Biochemist: The target is a DUF3227 domain-containing protein from Candidatus Bathyarchaeota archaeon.

Target sequence: MTETEELFNNILIEAIDEGLLILSESGREVVYFHLHNFYGLKKEDIPKNLVTFLNCIRKIFGSGAFVIEKSIIRTLYKKIGLEFSEKEEYDFIKCLDALKEHFRKGL

Starting nanobody, numbered sequentially: EVQLVESGGGLVQAGGSLRLSCVASGINADLLNMAWYRQPPGNERDWVATILGDFTIYADSVKGRFTVSRDNAKNTLYLQMNSLEPEDTATYYCWDFTRDIWGQGTLVTVSS

Structural biologist: Every structure and effect here comes from comparing computed models, not from measurement.

Biochemist: In the binder's CDR2, L52 touches target G27, V30 and F61, and I57 touches target G64. In CDR3, T98 meets target F33. Up, down, or flat: binding after L52V, I57F and T98L?

Structural biologist: Down, by prediction. V52 keeps only F61, F57 reaches target L23 and F61, and L98 adds V30. Binder W47 loses G64 and binder F55 loses F61, so the two phenylalanines may compete. The starting design remains the baseline.

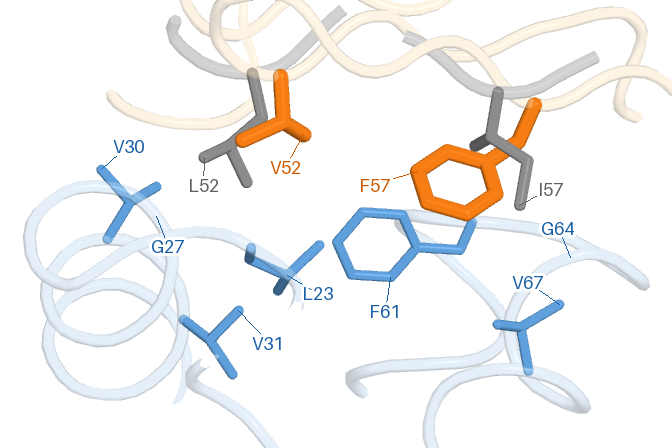
L52V and I57F near target L23 and F61, with old side chains gray, new ones orange and target residues blue. Only one of the repeated predictions is pictured each time, with dashes for its possible hydrogen bonds; some don't hold up in repeat predictions, and the text doesn't count them.

Biochemist: Binder T50, in CDR2, hydrogen-bonds to target I60's backbone and touches I60 and F61, while CDR3's R99 grazes target F38. Suppose T50S, L52E and R99Y were introduced. What would happen?

Structural biologist: Binding would probably weaken sharply, and no reliable complex emerges. Glutamate at 52 may put charge against a nonpolar patch.

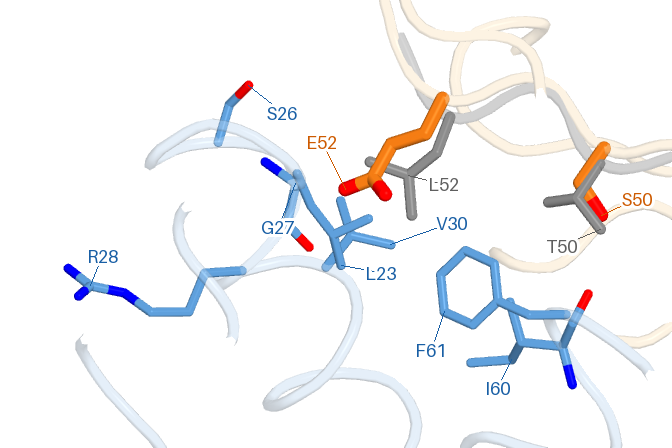
L52E and T50S overlaid on the baseline pose, near target V30, I60 and F61.

Biochemist: CDR2's F55 touches target L23 and F61. CDR3's F97 touches target I60, and its backbone hydrogen-bonds to target H34. With F55L and F97I, would the complex be more or less stable?

Structural biologist: More stable, in the model. L55 keeps L23, and I97 keeps its interactions while also nestling against H34. Binder I57 shifts from target G64 to F61, and binder D100 gains H34 and a salt bridge to target K59, though target V30 and S63 each lose a partner. Smaller side chains may let the loops settle closer. This becomes the baseline.

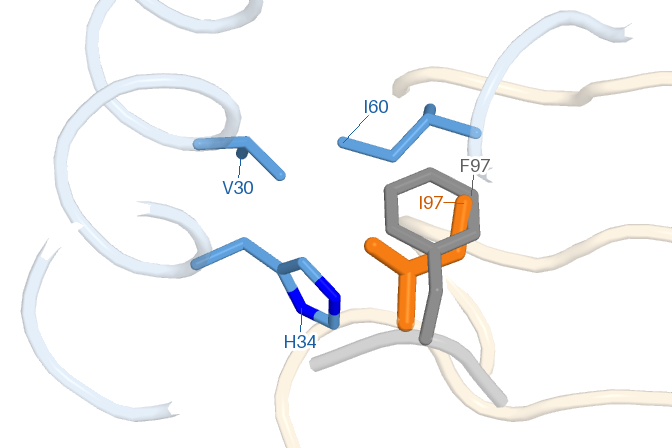
F97I beside target V30, H34 and I60.

Biochemist: CDR1's N33 rests on target V30, T50 bonds to target I60, and L55 covers target L23. So if I introduce N33Y, T50K and L55W, does binding go down?

Structural biologist: Yes, predicted binding drops steeply, with no dependable pose. All three are larger, so crowding is plausible.

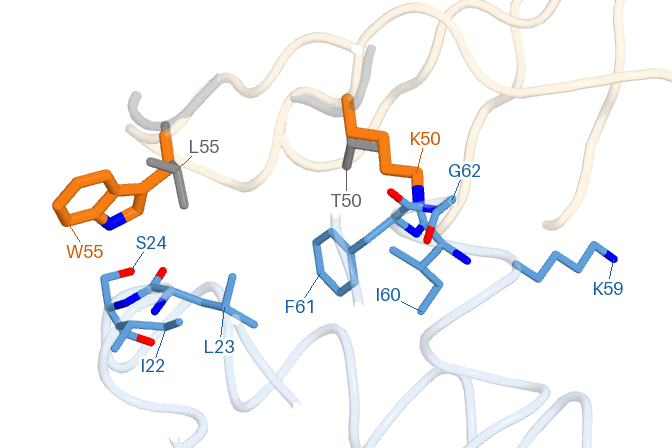
L55W and T50K overlaid on the baseline pose, near target L23, I60 and F61.

Biochemist: Would T50I, I97D and R99Q hurt how this binder sticks? The old residues meet target I60 and F61, H34 and I60, and marginally F38, respectively.

Structural biologist: Yes, they're predicted to hurt badly, leaving the pose uncertain. Isoleucine lacks threonine's hydrogen-bonding hydroxyl, and aspartate may suit I60's nonpolar side chain poorly.

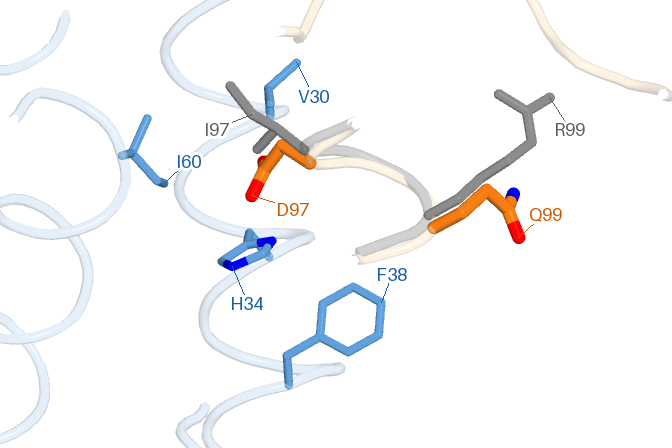
I97D and R99Q overlaid on the baseline pose, near target H34, F38 and I60.

Biochemist: Binder N33, L55 and I57 touch target V30, L23 and F61, respectively. Up, down, or flat after N33R, L55M and I57W?

Structural biologist: Far down, computationally, with no trustworthy placement. Arginine's charge beside V30 or tryptophan's bulk could be responsible.

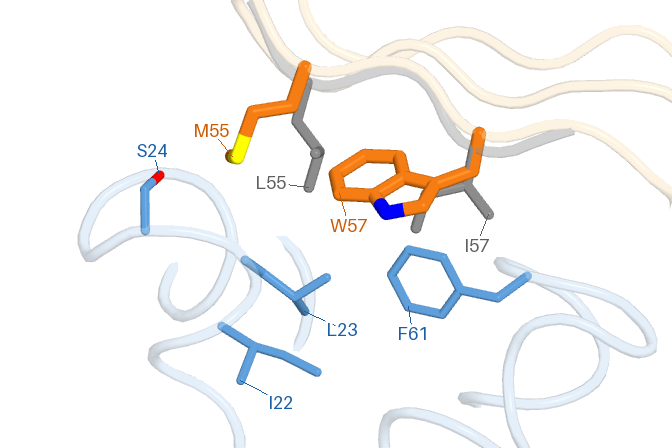
I57W and L55M overlaid on the baseline pose, near target L23 and F61.

Biochemist: Suppose N33I, T50I and L55F went in, where the binder meets target V30, I60 and L23. What then?

Structural biologist: Binding would probably weaken greatly, and the model finds no convincing arrangement. Extra hydrophobicity apparently isn't enough, perhaps because the bond to I60 is sacrificed.

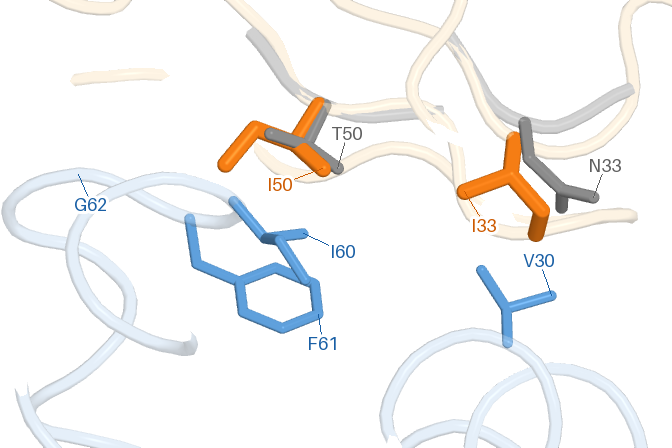
T50I and N33I overlaid on the baseline pose, near target V30, I60 and F61.

Biochemist: Binder L52 now touches target G27 and F61, and L55 target L23. D100, in CDR3, lies against target H34 and F38 and pairs with K59. More or less stable with L52N, L55F and D100E?

Structural biologist: Much less stable, by prediction, with no assured pose. Asparagine brings polarity beside F61, and glutamate's extra length might misalign the salt bridge.

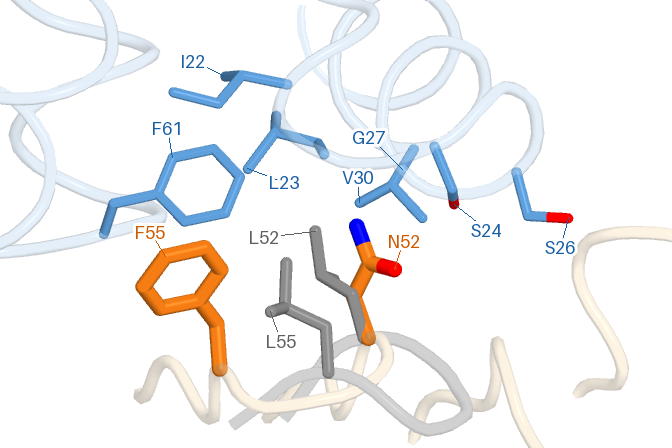
L52N and L55F near target L23, G27 and F61.

Biochemist: If I introduce N33V by target V30, I97W by target H34 and I60, and D100V at the K59 salt bridge, does binding go down?

Structural biologist: Yes, it's expected to plunge, and the docking is unreliable. Valine cannot pair with lysine, and tryptophan may overfill position 97.

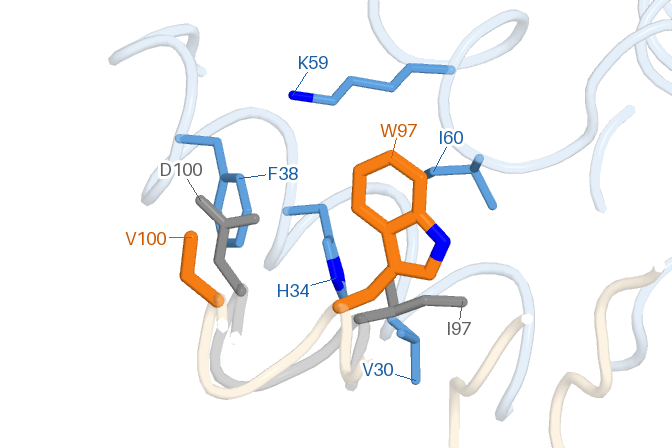
I97W and D100V near target H34, K59 and I60.

Biochemist: CDR1's L32 has no consistent target contact, while L52 touches target G27 and F61. Would L32N and L52V hurt?

Structural biologist: Yes, severely, the model says. N32 also stays off the target, and V52 keeps only F61. That small change hardly explains the drop, so L32 might support the binder's own loop.

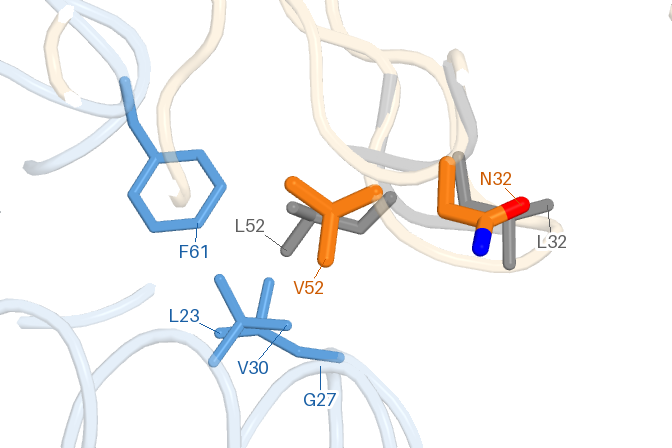
L52V and L32N with target G27, V30 and F61.

Biochemist: On this baseline, binder L52 touches target G27 and F61, I57 touches F61, and T98 touches F33. Up, down, or flat after L52V, I57F and T98L?

Structural biologist: Up, by prediction. V52 keeps F61, F57 spans target L23, F61 and G64, and L98 covers target V30 and F33. Binder W47 trades G64 for S63, and T50 regains side-on contact with target I60. These same mutations scored poorly with F55 and F97 present, so perhaps L55 leaves room for the new ring. This is the new baseline.

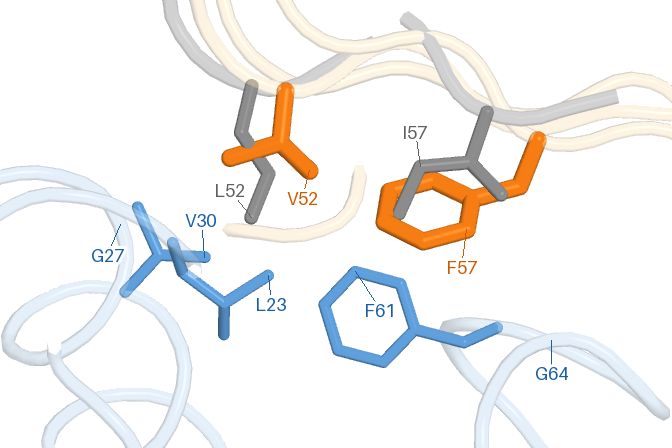
L52V and I57F near target L23, F61 and G64.

Biochemist: Binder L55 touches target L23, and L98 touches target V30 and F33. Suppose L55P and L98I were introduced?

Structural biologist: Binding would probably weaken considerably. Both keep the same partners, so contacts don't explain it. Proline might strain CDR2, or isoleucine's branching might fit less well.

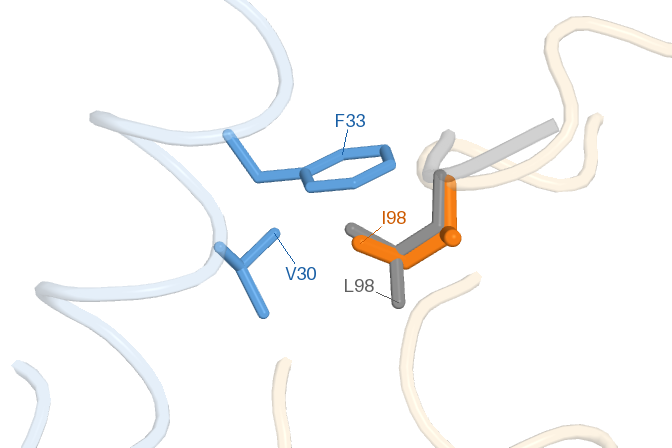
L98I beside target V30 and F33.

Biochemist: Binder L55 and F57 share target L23, F57 also covers F61 and G64, and I97 meets H34 and I60. More or less stable with L55F, F57I and I97F?

Structural biologist: Far less stable, as modelled. F55 adds target I22, but I57 touches only target G64 and V67. F97 keeps its hydrogen bond and I60, while swapping packing against H34 for V30. Binder W47 regains G64. The ring seems better placed at 57, though these reversions aren't separated.

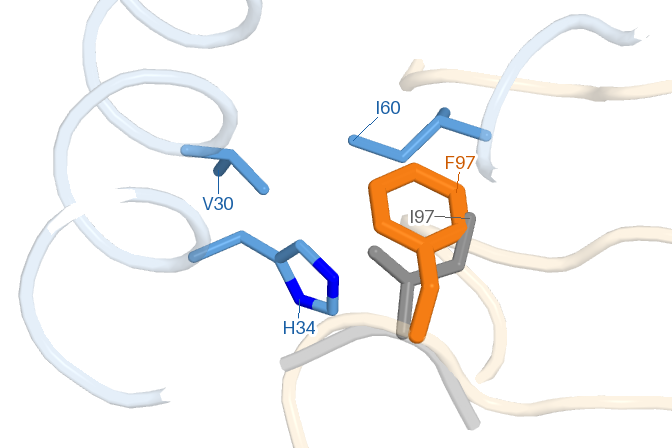
I97F beside target V30, H34 and I60.

Biochemist: CDR3's W95 lies against target H34, K59 and I60, and I97 shares H34 and I60. If I introduce W95F and I97V, does binding go down?

Structural biologist: Yes, predicted binding falls heavily, without a credible pose. Shrinking both may leave a gap over I60.

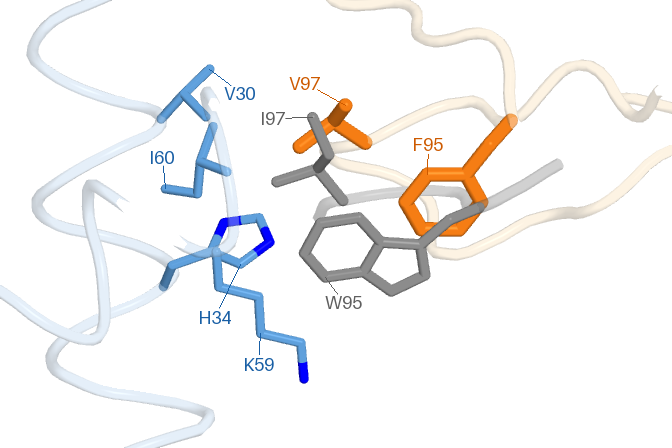
I97V and W95F near target H34, K59 and I60.

Biochemist: Binder N33 touches target V30, and D100 meets target F38 and K59. Would N33S and D100P hurt?

Structural biologist: Yes, they're predicted to hurt a lot, and the binder's position is unresolved. Proline removes the charge facing K59 and may distort CDR3.

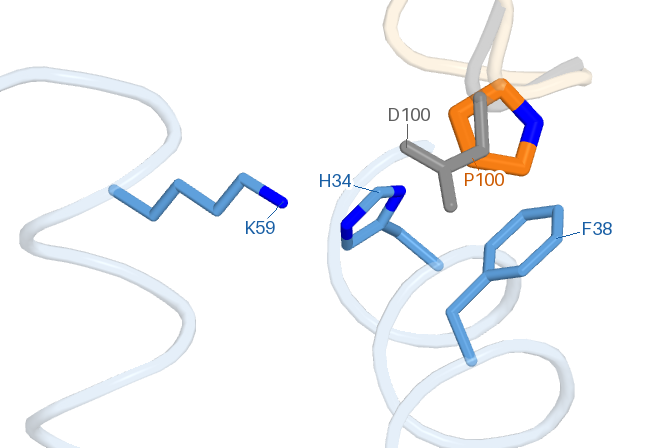
D100P overlaid on the baseline pose, near target H34, F38 and K59.

Biochemist: In CDR2, V52 touches target F61, L55 touches L23, and Y58 just brushes S63. Up, down, or flat after V52T, L55I and Y58Q?

Structural biologist: Well down, in the model. T52 keeps F61, adds target G27 and hydrogen-bonds to L23's backbone. I55 keeps L23, Q58 has no lasting contact, and binder I97 gains target V30. Those gains leave the decline unexplained, although burying a hydroxyl may be costly.

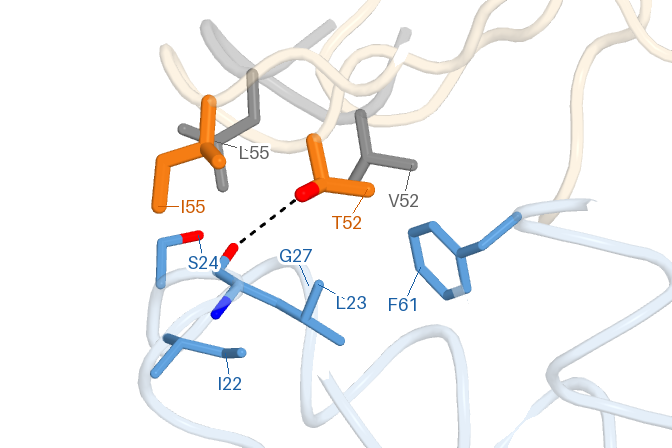
V52T and L55I near target L23, G27 and F61.

Biochemist: Suppose Y58L, I97D and D100E replaced the residues skimming target S63, covering H34 and I60, and pairing with K59?

Structural biologist: Binding would probably weaken drastically, with no reliable complex. Charge against I60 is again a suspect.

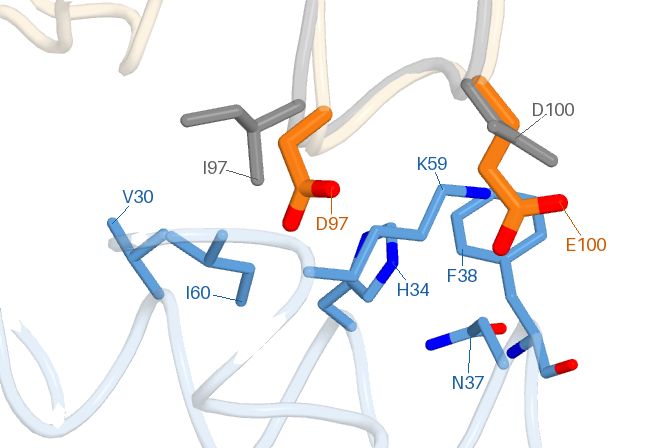
I97D and D100E overlaid on the baseline pose, near target H34, K59 and I60.

Biochemist: With V52I by target F61, L55E by target L23 and Y58W at the fringe near S63, is the complex more or less stable?

Structural biologist: Much less stable, by prediction, and the pose is doubtful. Glutamate probably makes a poor partner for L23.

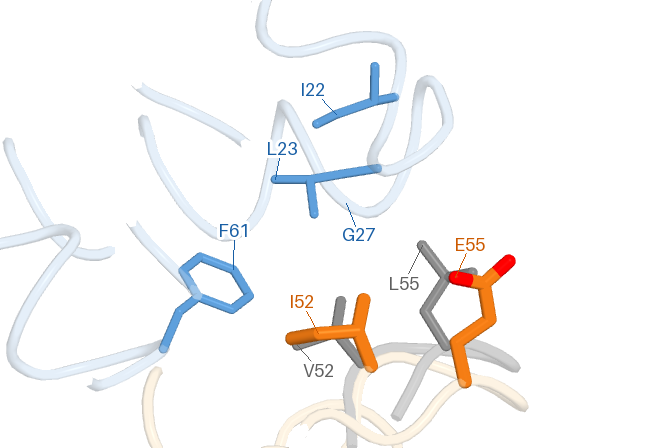
V52I and L55E overlaid on the baseline pose, near target L23 and F61.

Biochemist: Binder F57 covers target L23, F61 and G64, and W95 covers H34, K59 and I60. If I introduce F57Y and W95I, does binding go down?

Structural biologist: Yes, it's expected to drop sharply, with no settled pose. Isoleucine cannot match tryptophan's broad face, and tyrosine's hydroxyl may lack a partner.

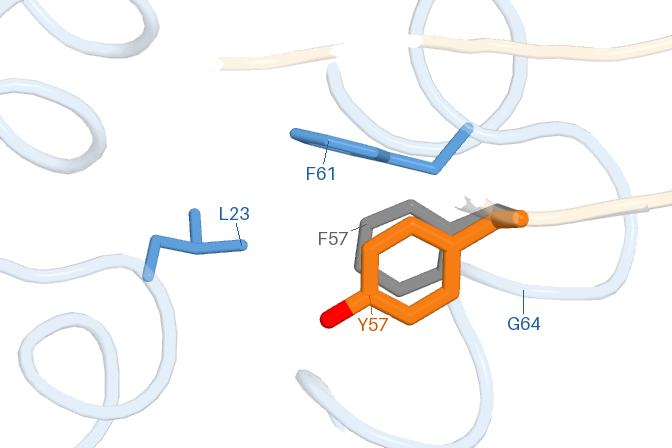
F57Y overlaid on the baseline pose, near target L23, F61 and G64.

Biochemist: Which design is best overall?

Structural biologist: The one carrying L52V, F55L, I57F, F97I and T98L. Its interface is modelled confidently, and predicted binding is far better than at the start.

Final sequence: EVQLVESGGGLVQAGGSLRLSCVASGINADLLNMAWYRQPPGNERDWVATIVGDLTFYADSVKGRFTVSRDNAKNTLYLQMNSLEPEDTATYYCWDILRDIWGQGTLVTVSS

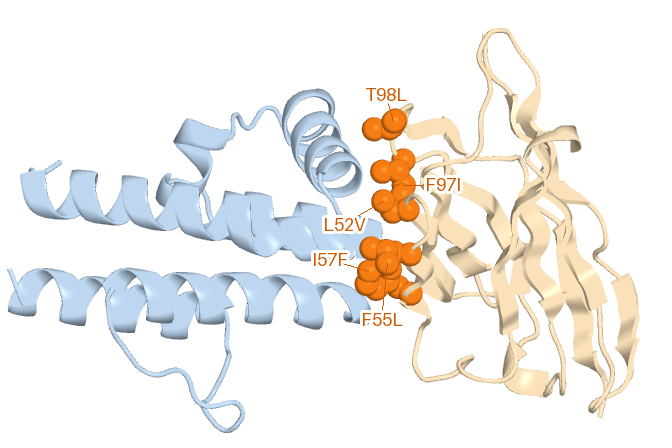
The final complex, with the target pale blue, the binder pale orange and changed side chains as orange spheres.

Biochemist: So what does this target want?

Structural biologist: The predictions favor fitted nonpolar side chains against its largely helical surface. Target L23 and F61 take binder V52, L55 and F57, with framework W47 covering target F61 through S63. Target H34 and I60 take a broad W95 and an aliphatic I97, while V30 and F33 take L98.

They also favor keeping the polar anchors: framework Y37 bonded to target K59's backbone, T50 to I60's backbone, I97's backbone to H34, and D100 paired with K59. Small, neutral N33 stays beside V30.

They disfavor charge at binder 52, 55 or 97, shrinking W95, proline at 55 or 100, and phenylalanine at both 55 and 57. Every mutant combines mutations, so each individual preference remains an inference.